Side-chain preferences in a nanobody against the CDK5RAP1 TRAM domain

An isoleucine stands out on the TRAM domain of the mouse mitochondrial tRNA methylthiotransferase CDK5RAP1, a hydrophobic side chain set in a loop between acidic and polar neighbours. This loop and the nearby strands formed the site for a series of nanobody variants. Both the structures and the binding outcomes described here were predicted, and none was measured.

Target sequence: KTSVGCSQLVLVEGFSKRSTTDLCGRNDANLKVIFPDAEVEDITNPGLKVRAQPGDYVLVKITSASSQTLKGHILC

Starting nanobody: QLQLVETGGGLVKPGGSLRLSCVVSGFTVYNYAMAWVRQAPGKELEWVSSINQNYGITYYEDSVKGRFTISTDNAKNTLYLQMSSLKPEDTAVYYCARHSEGRNSLAYWGQGTQVTVSS

Structure prediction before any mutation:
Amino acid sequence: KTSVGCSQLVLVEGFSKRSTTDLCGRNDANLKVIFPDAEVEDITNPGLKVRAQPGDYVLVKITSASSQTLKGHILC
Amino acid sequence: QLQLVETGGGLVKPGGSLRLSCVVSGFTVYNYAMAWVRQAPGKELEWVSSINQNYGITYYEDSVKGRFTISTDNAKNTLYLQMSSLKPEDTAVYYCARHSEGRNSLAYWGQGTQVTVSS
């Protein structure tokens, strides 16, 4: 559980199979990362909002971990 | 041809400082949001800091706030990361990268520079 509290780079794959309000992606270790589908500030255009899409690398603050799955919330 | 070349890494004792440089060619660093990411041994890629110079805004991961400073030198087309109060947990290969336009995602990566913080 060394990842909790860290901001990880996650490649977004799509919505979670368990929840239509959560997105699923993979970190560099290919662990599943689940986080709410939410609007966040667009770093490239501050003042505008963006939602993560499949194919994006997004930053996720990890809040919990199991053996094969991390959970967190999107930062940008 | 785009190139991002990181330098300035090395061995430093805890509490020390280093300044990393990323010399960019093929695009103007001023025109894009730029980032530093890192990968510690056996760990996943982690974001460290981003800068959007057009808007004058910098962003930092919580664990480096107050210790690291991201900046640019437009005349040299160079991105910097000034690191101070270094800790062993900052040991990693540090990469500079460019954010994709109109998205927060990252593209175009350098080869990285090793930073080792050890007593």
């Amino acid at each position: 559980k060394t990842s909790v509290g860290c901001s990880q780079l996650v490649l977004v794959e799509g919505f979670s199979k368990r929840s239509t309000t959560d997105l699923c992606g993979r970190n560099d270790a290919n662990l599943k990362v689940i986080f709410p589908d939410a609007e966040v500030e667009d770093i490239t255009n501050p003042g505008l909002k963006v939602r993560a899409q499949p194919g994006d690398y997004v930053l996720v603050k990890i809040t919990s971990a199991s053996s094969q799955t991390l959970k967190g919330h999107i930062l940008c | 041809q785009l190139q991002l070349v990181e330098t300035g890494g090395g061995l430093v004792k805890p509490g020390g400082s280093l300044r990393l440089s990323c010399v960019v060619s093929g695009f103007t660093v001023y025109n894009y949001a730029m980032a530093w990411v890192r990968q510690a041994p056996g760990k996943e890629l982690e974001w460290v800091s981003s800068i959007n110079q057009n808007y004058g805004i910098t962003y930092y991961e919580d664990s480096v706030k107050g210790r690291f400073t991201i900046s640019t030198d437009n005349a040299k087309n160079t991105l910097y990361l000034q690191m101070s109060s270094l800790k062993p947990e900052d040991t990693a290969v540090y990469y500079c990268a460019r954010h994709s336009e109109g998205r927060n995602s990252l593209a175009y990566w350098g080869q990285g520079t090793q930073v080792t913080v050890s007593s």

Numbering runs sequentially along each chain and follows no antibody scheme. In the starting model, the binder's second and third complementarity-determining regions (CDR2 and CDR3) met the target loop around Ile43. CDR3 also reached target Asp56 and Tyr57, while binder Leu45, Leu106 and Trp109 gathered around target Leu9. Each variant was made from the running best and compared with it.

1. The CDR3 mutation N104H left computed binding about level and was not kept. Binder Asn104 had hydrogen-bonded to the backbone of target Glu41 and Ile43 and rested against Ile43 and Cys76. Histidine can also donate and accept hydrogen bonds, but the variant could not be placed reliably enough to show whether it did.

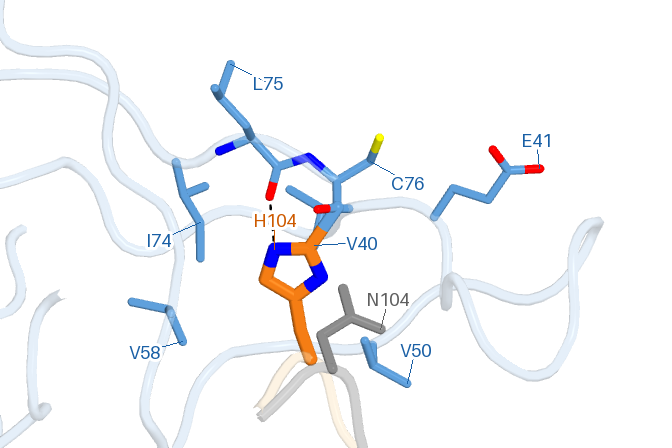
N104H is shown with the old side chain in gray, the new one in orange and target residues, including Glu41, Val50 and Cys76, in blue. The close-ups each come from a single predicted structure, whose polar contacts are dashed; the description keeps to bonds found in a majority of the models.

2. With Y55F in CDR2, computed binding was essentially unchanged, and the running best stood. Binder Tyr55 had lain against target Asn45 and Pro46. Phenylalanine keeps the ring without the hydroxyl, which suggests that the hydroxyl mattered little, although the variant's position on the target was uncertain.

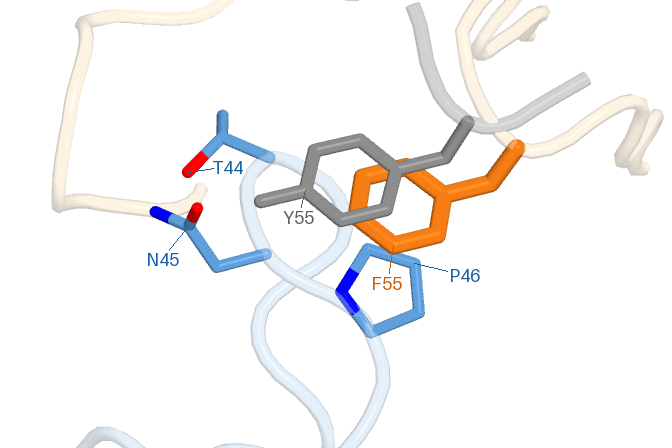
Y55F is shown beside target Thr44, Asn45 and Pro46.

3. After N54R in CDR2, computed binding went up, and the variant became the running best. Neither side chain held a consistent contact with the target. Elsewhere, binder Arg103 gained contact with target Gln53, and binder Ser105 a hydrogen bond to the backbone of target Tyr57. The benefit may have been indirect, perhaps through long-range attraction to the acidic target loop.

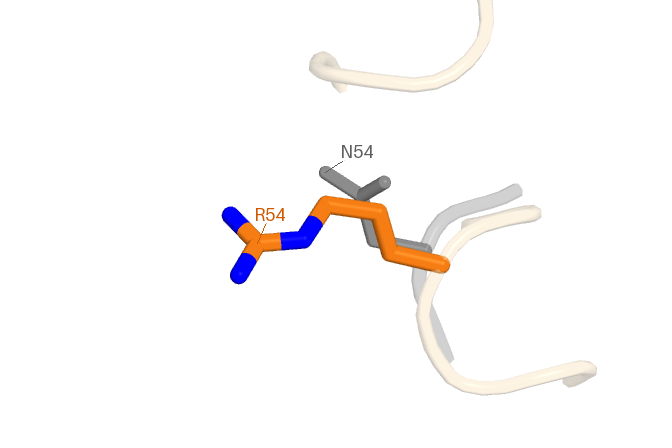
N54R is shown with no target residue near enough to draw.

4. The mutation Y55D sent computed binding down and was set aside. Binder Tyr55 had leaned on target Pro46, and no dependable arrangement emerged for the variant. Aromatic rings sit well against proline, so a short, charged aspartate was probably a poor substitute.

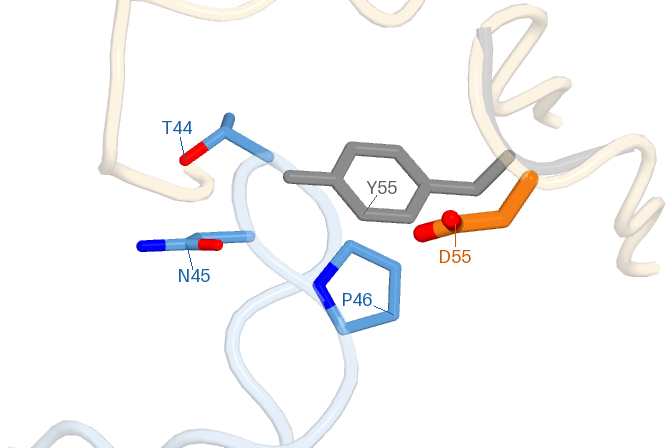
Y55D is overlaid on the earlier design's pose, beside target Thr44, Asn45 and Pro46.

5. Computed binding went down with N104D, so asparagine stayed. Binder Asn104 had bonded to the backbone of target Glu41 and Ile43 and touched Asp42, whereas the variant's placement was unresolved. Aspartate has almost the same shape, but its side chain cannot donate a hydrogen bond, and its charge plausibly clashed with this acidic loop.

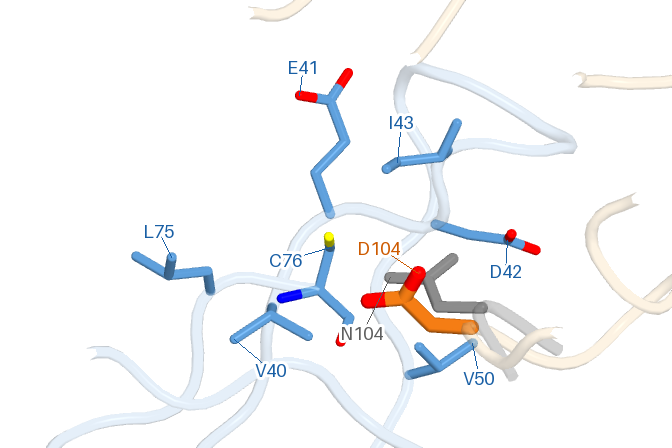
N104D is shown with target Glu41, Asp42, Ile43 and their neighbours.

6. In CDR3, L106V made no appreciable difference to computed binding and was not adopted. Like leucine, valine touched target Leu9 and shared a main-chain hydrogen bond with target Tyr57. A smaller aliphatic side chain apparently served this hydrophobic patch about as well.

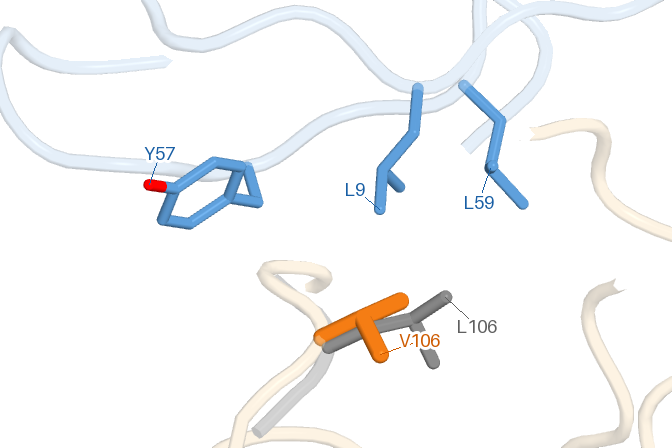
L106V is shown with target Leu9, Tyr57 and Leu59.

7. With H99Y in CDR3, computed binding went up, giving a new running best. Binder His99 had touched target Ile43, and tyrosine reached Thr44 as well, while binder Asn104 gained contact with target Val50. The framework lost hydrogen bonds to target Gln8 and Leu9 and a contact with Cys6. Fuller coverage of the loop by a larger ring may have outweighed those losses.

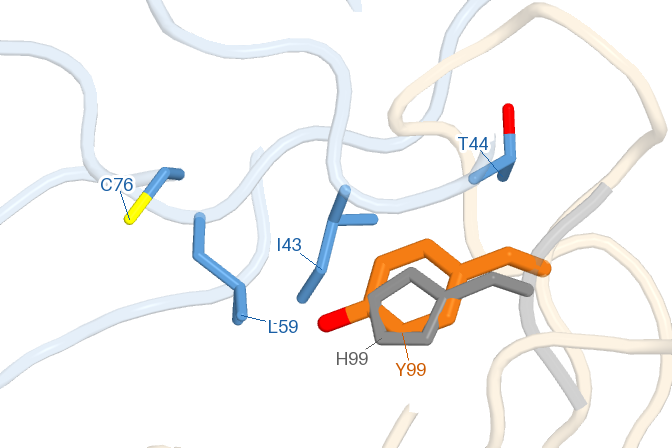
H99Y is shown with target Ile43, Thr44, Leu59 and Cys76.

8. The mutation N104K drove computed binding sharply down and was discarded. Lysine retained contact only with target Asp42, losing the asparagine's bonds to the loop backbone. Binder Ser105 and Leu106 also lost their hydrogen bonds to target Tyr57. Despite a charge suited to an acidic loop, the long side chain seems to have unsettled this stretch of CDR3.

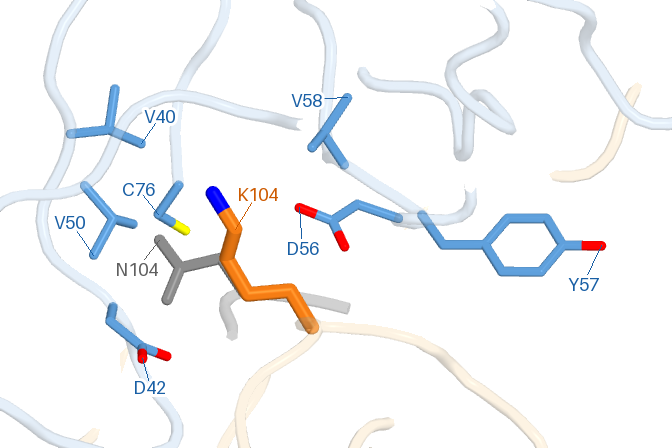
N104K is shown among target residues including Asp42, Val50, Asp56 and Tyr57.

9. Computed binding went up with Y99F, which was carried forward. Binder Phe99 stayed against target Ile43 but no longer met Thr44, and neither did binder Ala33 or Gly102. Binder Tyr59 also lost a hydrogen bond to target Glu41. These losses do not explain the gain, though a wholly nonpolar ring may better suit the isoleucine.

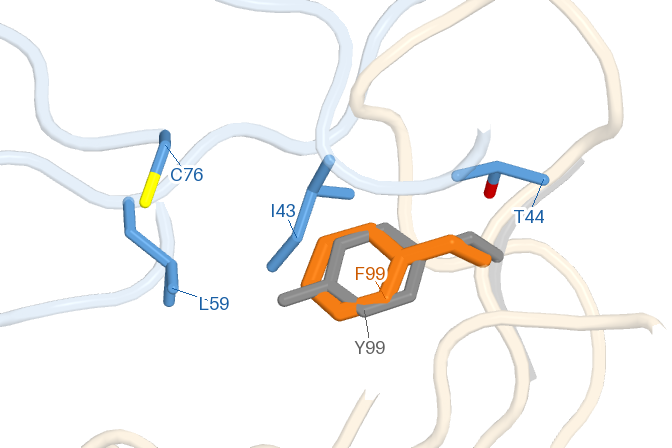
Y99F is shown beside target Ile43, Thr44, Leu59 and Cys76.

10. When Y55D was made in the Phe99 background, computed binding went far down, and tyrosine was retained. Aspartate still touched target Pro46, but the salt bridge from binder Glu61 to target Lys61 disappeared. Merely touching the proline appeared insufficient, and the missing ring, the added negative charge or both may have been responsible.

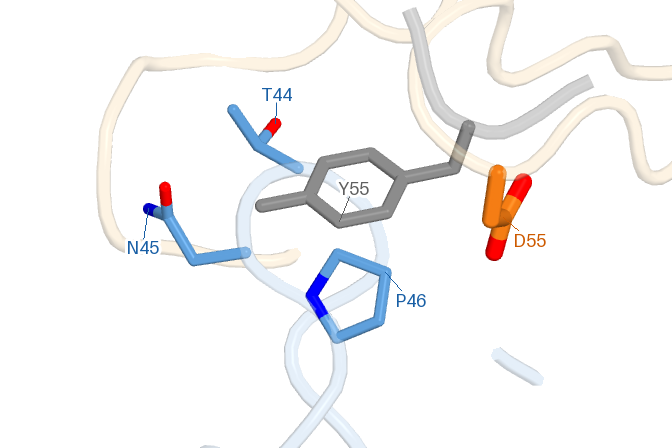
Y55D is shown next to target Thr44, Asn45 and Pro46.

11. With N104L, computed binding went down steeply, and the running best stood. Leucine met hydrophobic target residues, among them Val40, Val50, Val58 and Ile74, but lacked the bonds to the Glu41 and Ile43 backbone. Target Thr44 regained contact with binder Ala33, Phe99 and Gly102 while losing its bond to binder Asn52. The added packing apparently could not replace the polar anchoring.

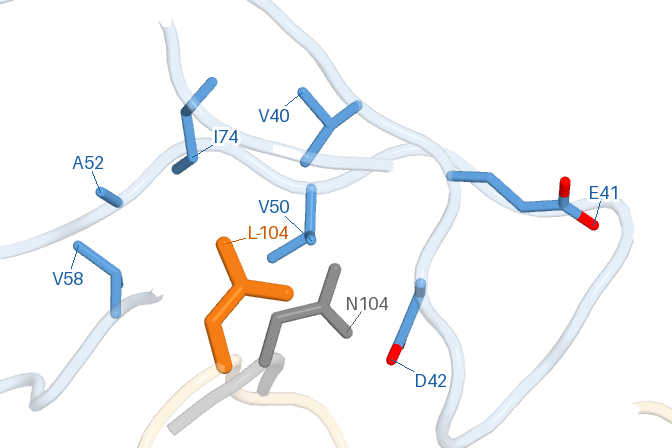
N104L is shown among target residues including Val40, Val50, Val58 and Ile74.

12. The mutation F99L took computed binding a long way down and was dropped. Binder Phe99 had rested on target Ile43, but the leucine variant gave no trustworthy model of the complex. Since leucine is also nonpolar, the position probably needed the breadth of an aromatic ring.

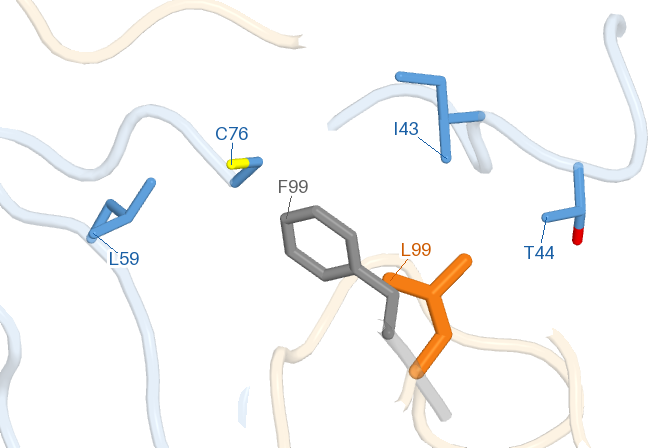
F99L is shown with target Ile43, Thr44, Leu59 and Cys76.

13. Following Q53A in the binder's CDR2, computed binding went up, and this variant took over as the running best. Neither glutamine nor alanine engaged the target consistently, so the contacts offer no explanation. An effect on the conformation of CDR2 is one possibility.

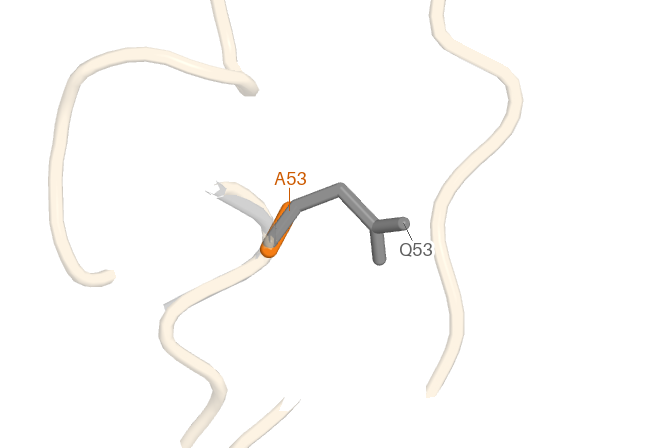
Q53A is shown with no target residue within drawing distance.

14. In the Ala53 background, N104L brought computed binding down markedly and was not kept. Leucine exchanged the asparagine's bonds to the loop backbone for contacts with target Val40, Val50, Arg51 and Ala52, and binder Arg103 let go of target Gln53. Gains elsewhere, including a hydrogen bond from binder Glu101 to target Asn45, evidently did not compensate.

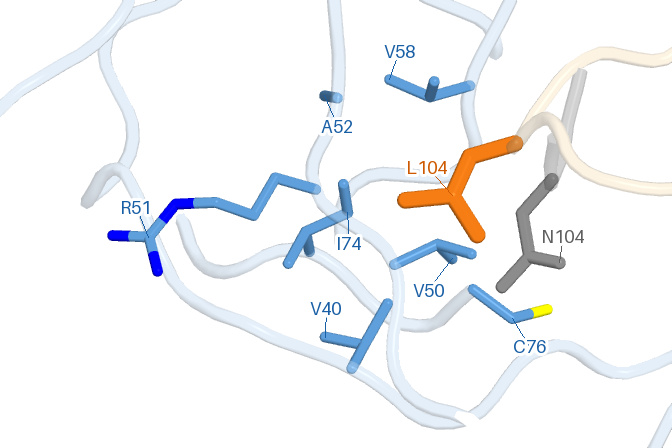
N104L is shown with target Val40, Val50, Arg51, Ala52 and their neighbours.

15. Computed binding went down with N104T, leaving the running best in place. Threonine touched target Val40, Val50 and Ala52 but did not bond to Glu41 or Ile43, although binder Ala33 and Gly102 formed new hydrogen bonds with the loop. Though polar, threonine may be too short to reach the backbone as the amide did.

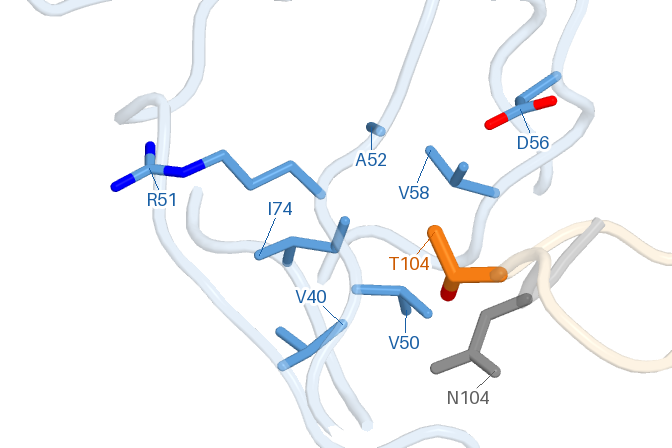
N104T is shown among target residues including Val40, Val50 and Ala52.

16. With L106R, computed binding went down by a wide margin, and leucine stayed. Binder Leu106 had nestled against target Leu9 and Leu59 while its main chain bonded to target Tyr57. The variant's placement was unreliable, but a long, charged side chain would be expected to fit badly beside those leucines.

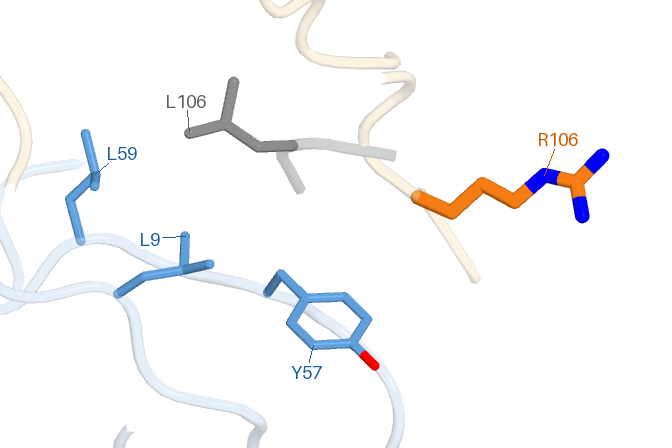
L106R is overlaid on the earlier design's pose, with target Leu9, Tyr57 and Leu59.

17. The mutation R54Q moved computed binding down, so arginine was kept. Binder Arg54 had only grazed target Asn45, and glutamine found no lasting partner. So slight a contact hardly explains the result, but arginine's advantage over both neutral amides is consistent with a contribution from charge.

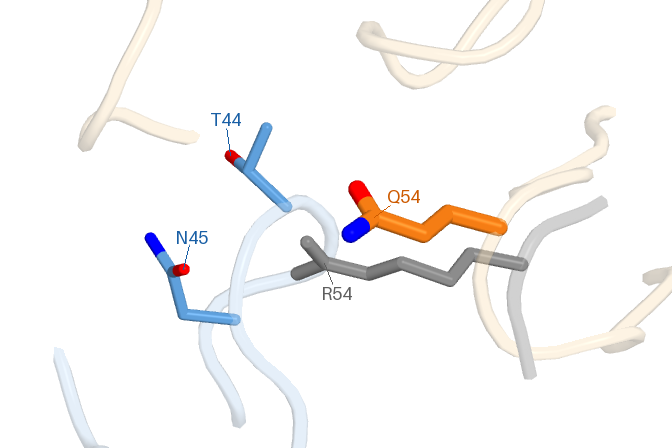
R54Q is shown near target Thr44 and Asn45.

The best design overall was variant 13, which differed from the start by Q53A, N54R and H99F. Its computed binding was far above that of the starting nanobody, and its interface was predicted with confidence.

Final nanobody: QLQLVETGGGLVKPGGSLRLSCVVSGFTVYNYAMAWVRQAPGKELEWVSSINARYGITYYEDSVKGRFTISTDNAKNTLYLQMSSLKPEDTAVYYCARFSEGRNSLAYWGQGTQVTVSS

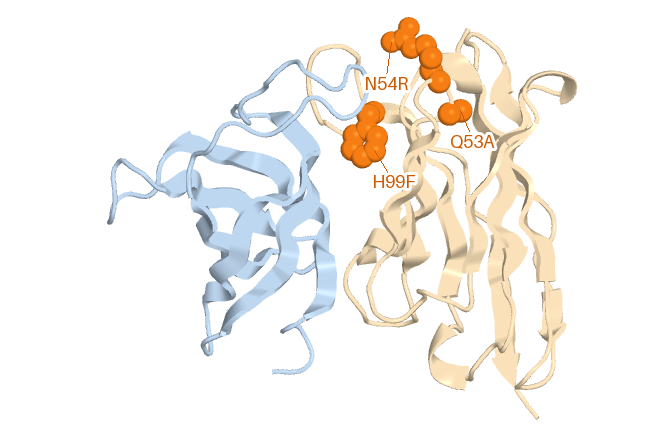
The final complex is shown with the target in pale blue, the binder in pale orange and the side chains changed by Q53A, N54R and H99F as orange spheres.

Against this target, the predictions favor a binder that holds both the Ile43 loop and the adjacent strands. At the loop, they favor asparagine at binder position 104 to bond with the target backbone, phenylalanine at 99 against target Ile43, and an aromatic ring at 55 beside target Pro46. On the strands, they favor leucine or valine at binder position 106 against target Leu9. The final model also had salt bridges from binder Arg103 to target Asp56 and from binder Glu61 and Asp62 to target Lys61, though these positions were never varied. Binder Ala53 and Arg54 were preferred despite little or no direct contact.

The predictions disfavor aspartate at binder position 55, leucine at 99 and arginine at 106. At 104 they disfavor aspartate and threonine, and more strongly lysine and leucine. Only histidine left computed binding level there, and it was tried only in the starting design, with its placement in doubt.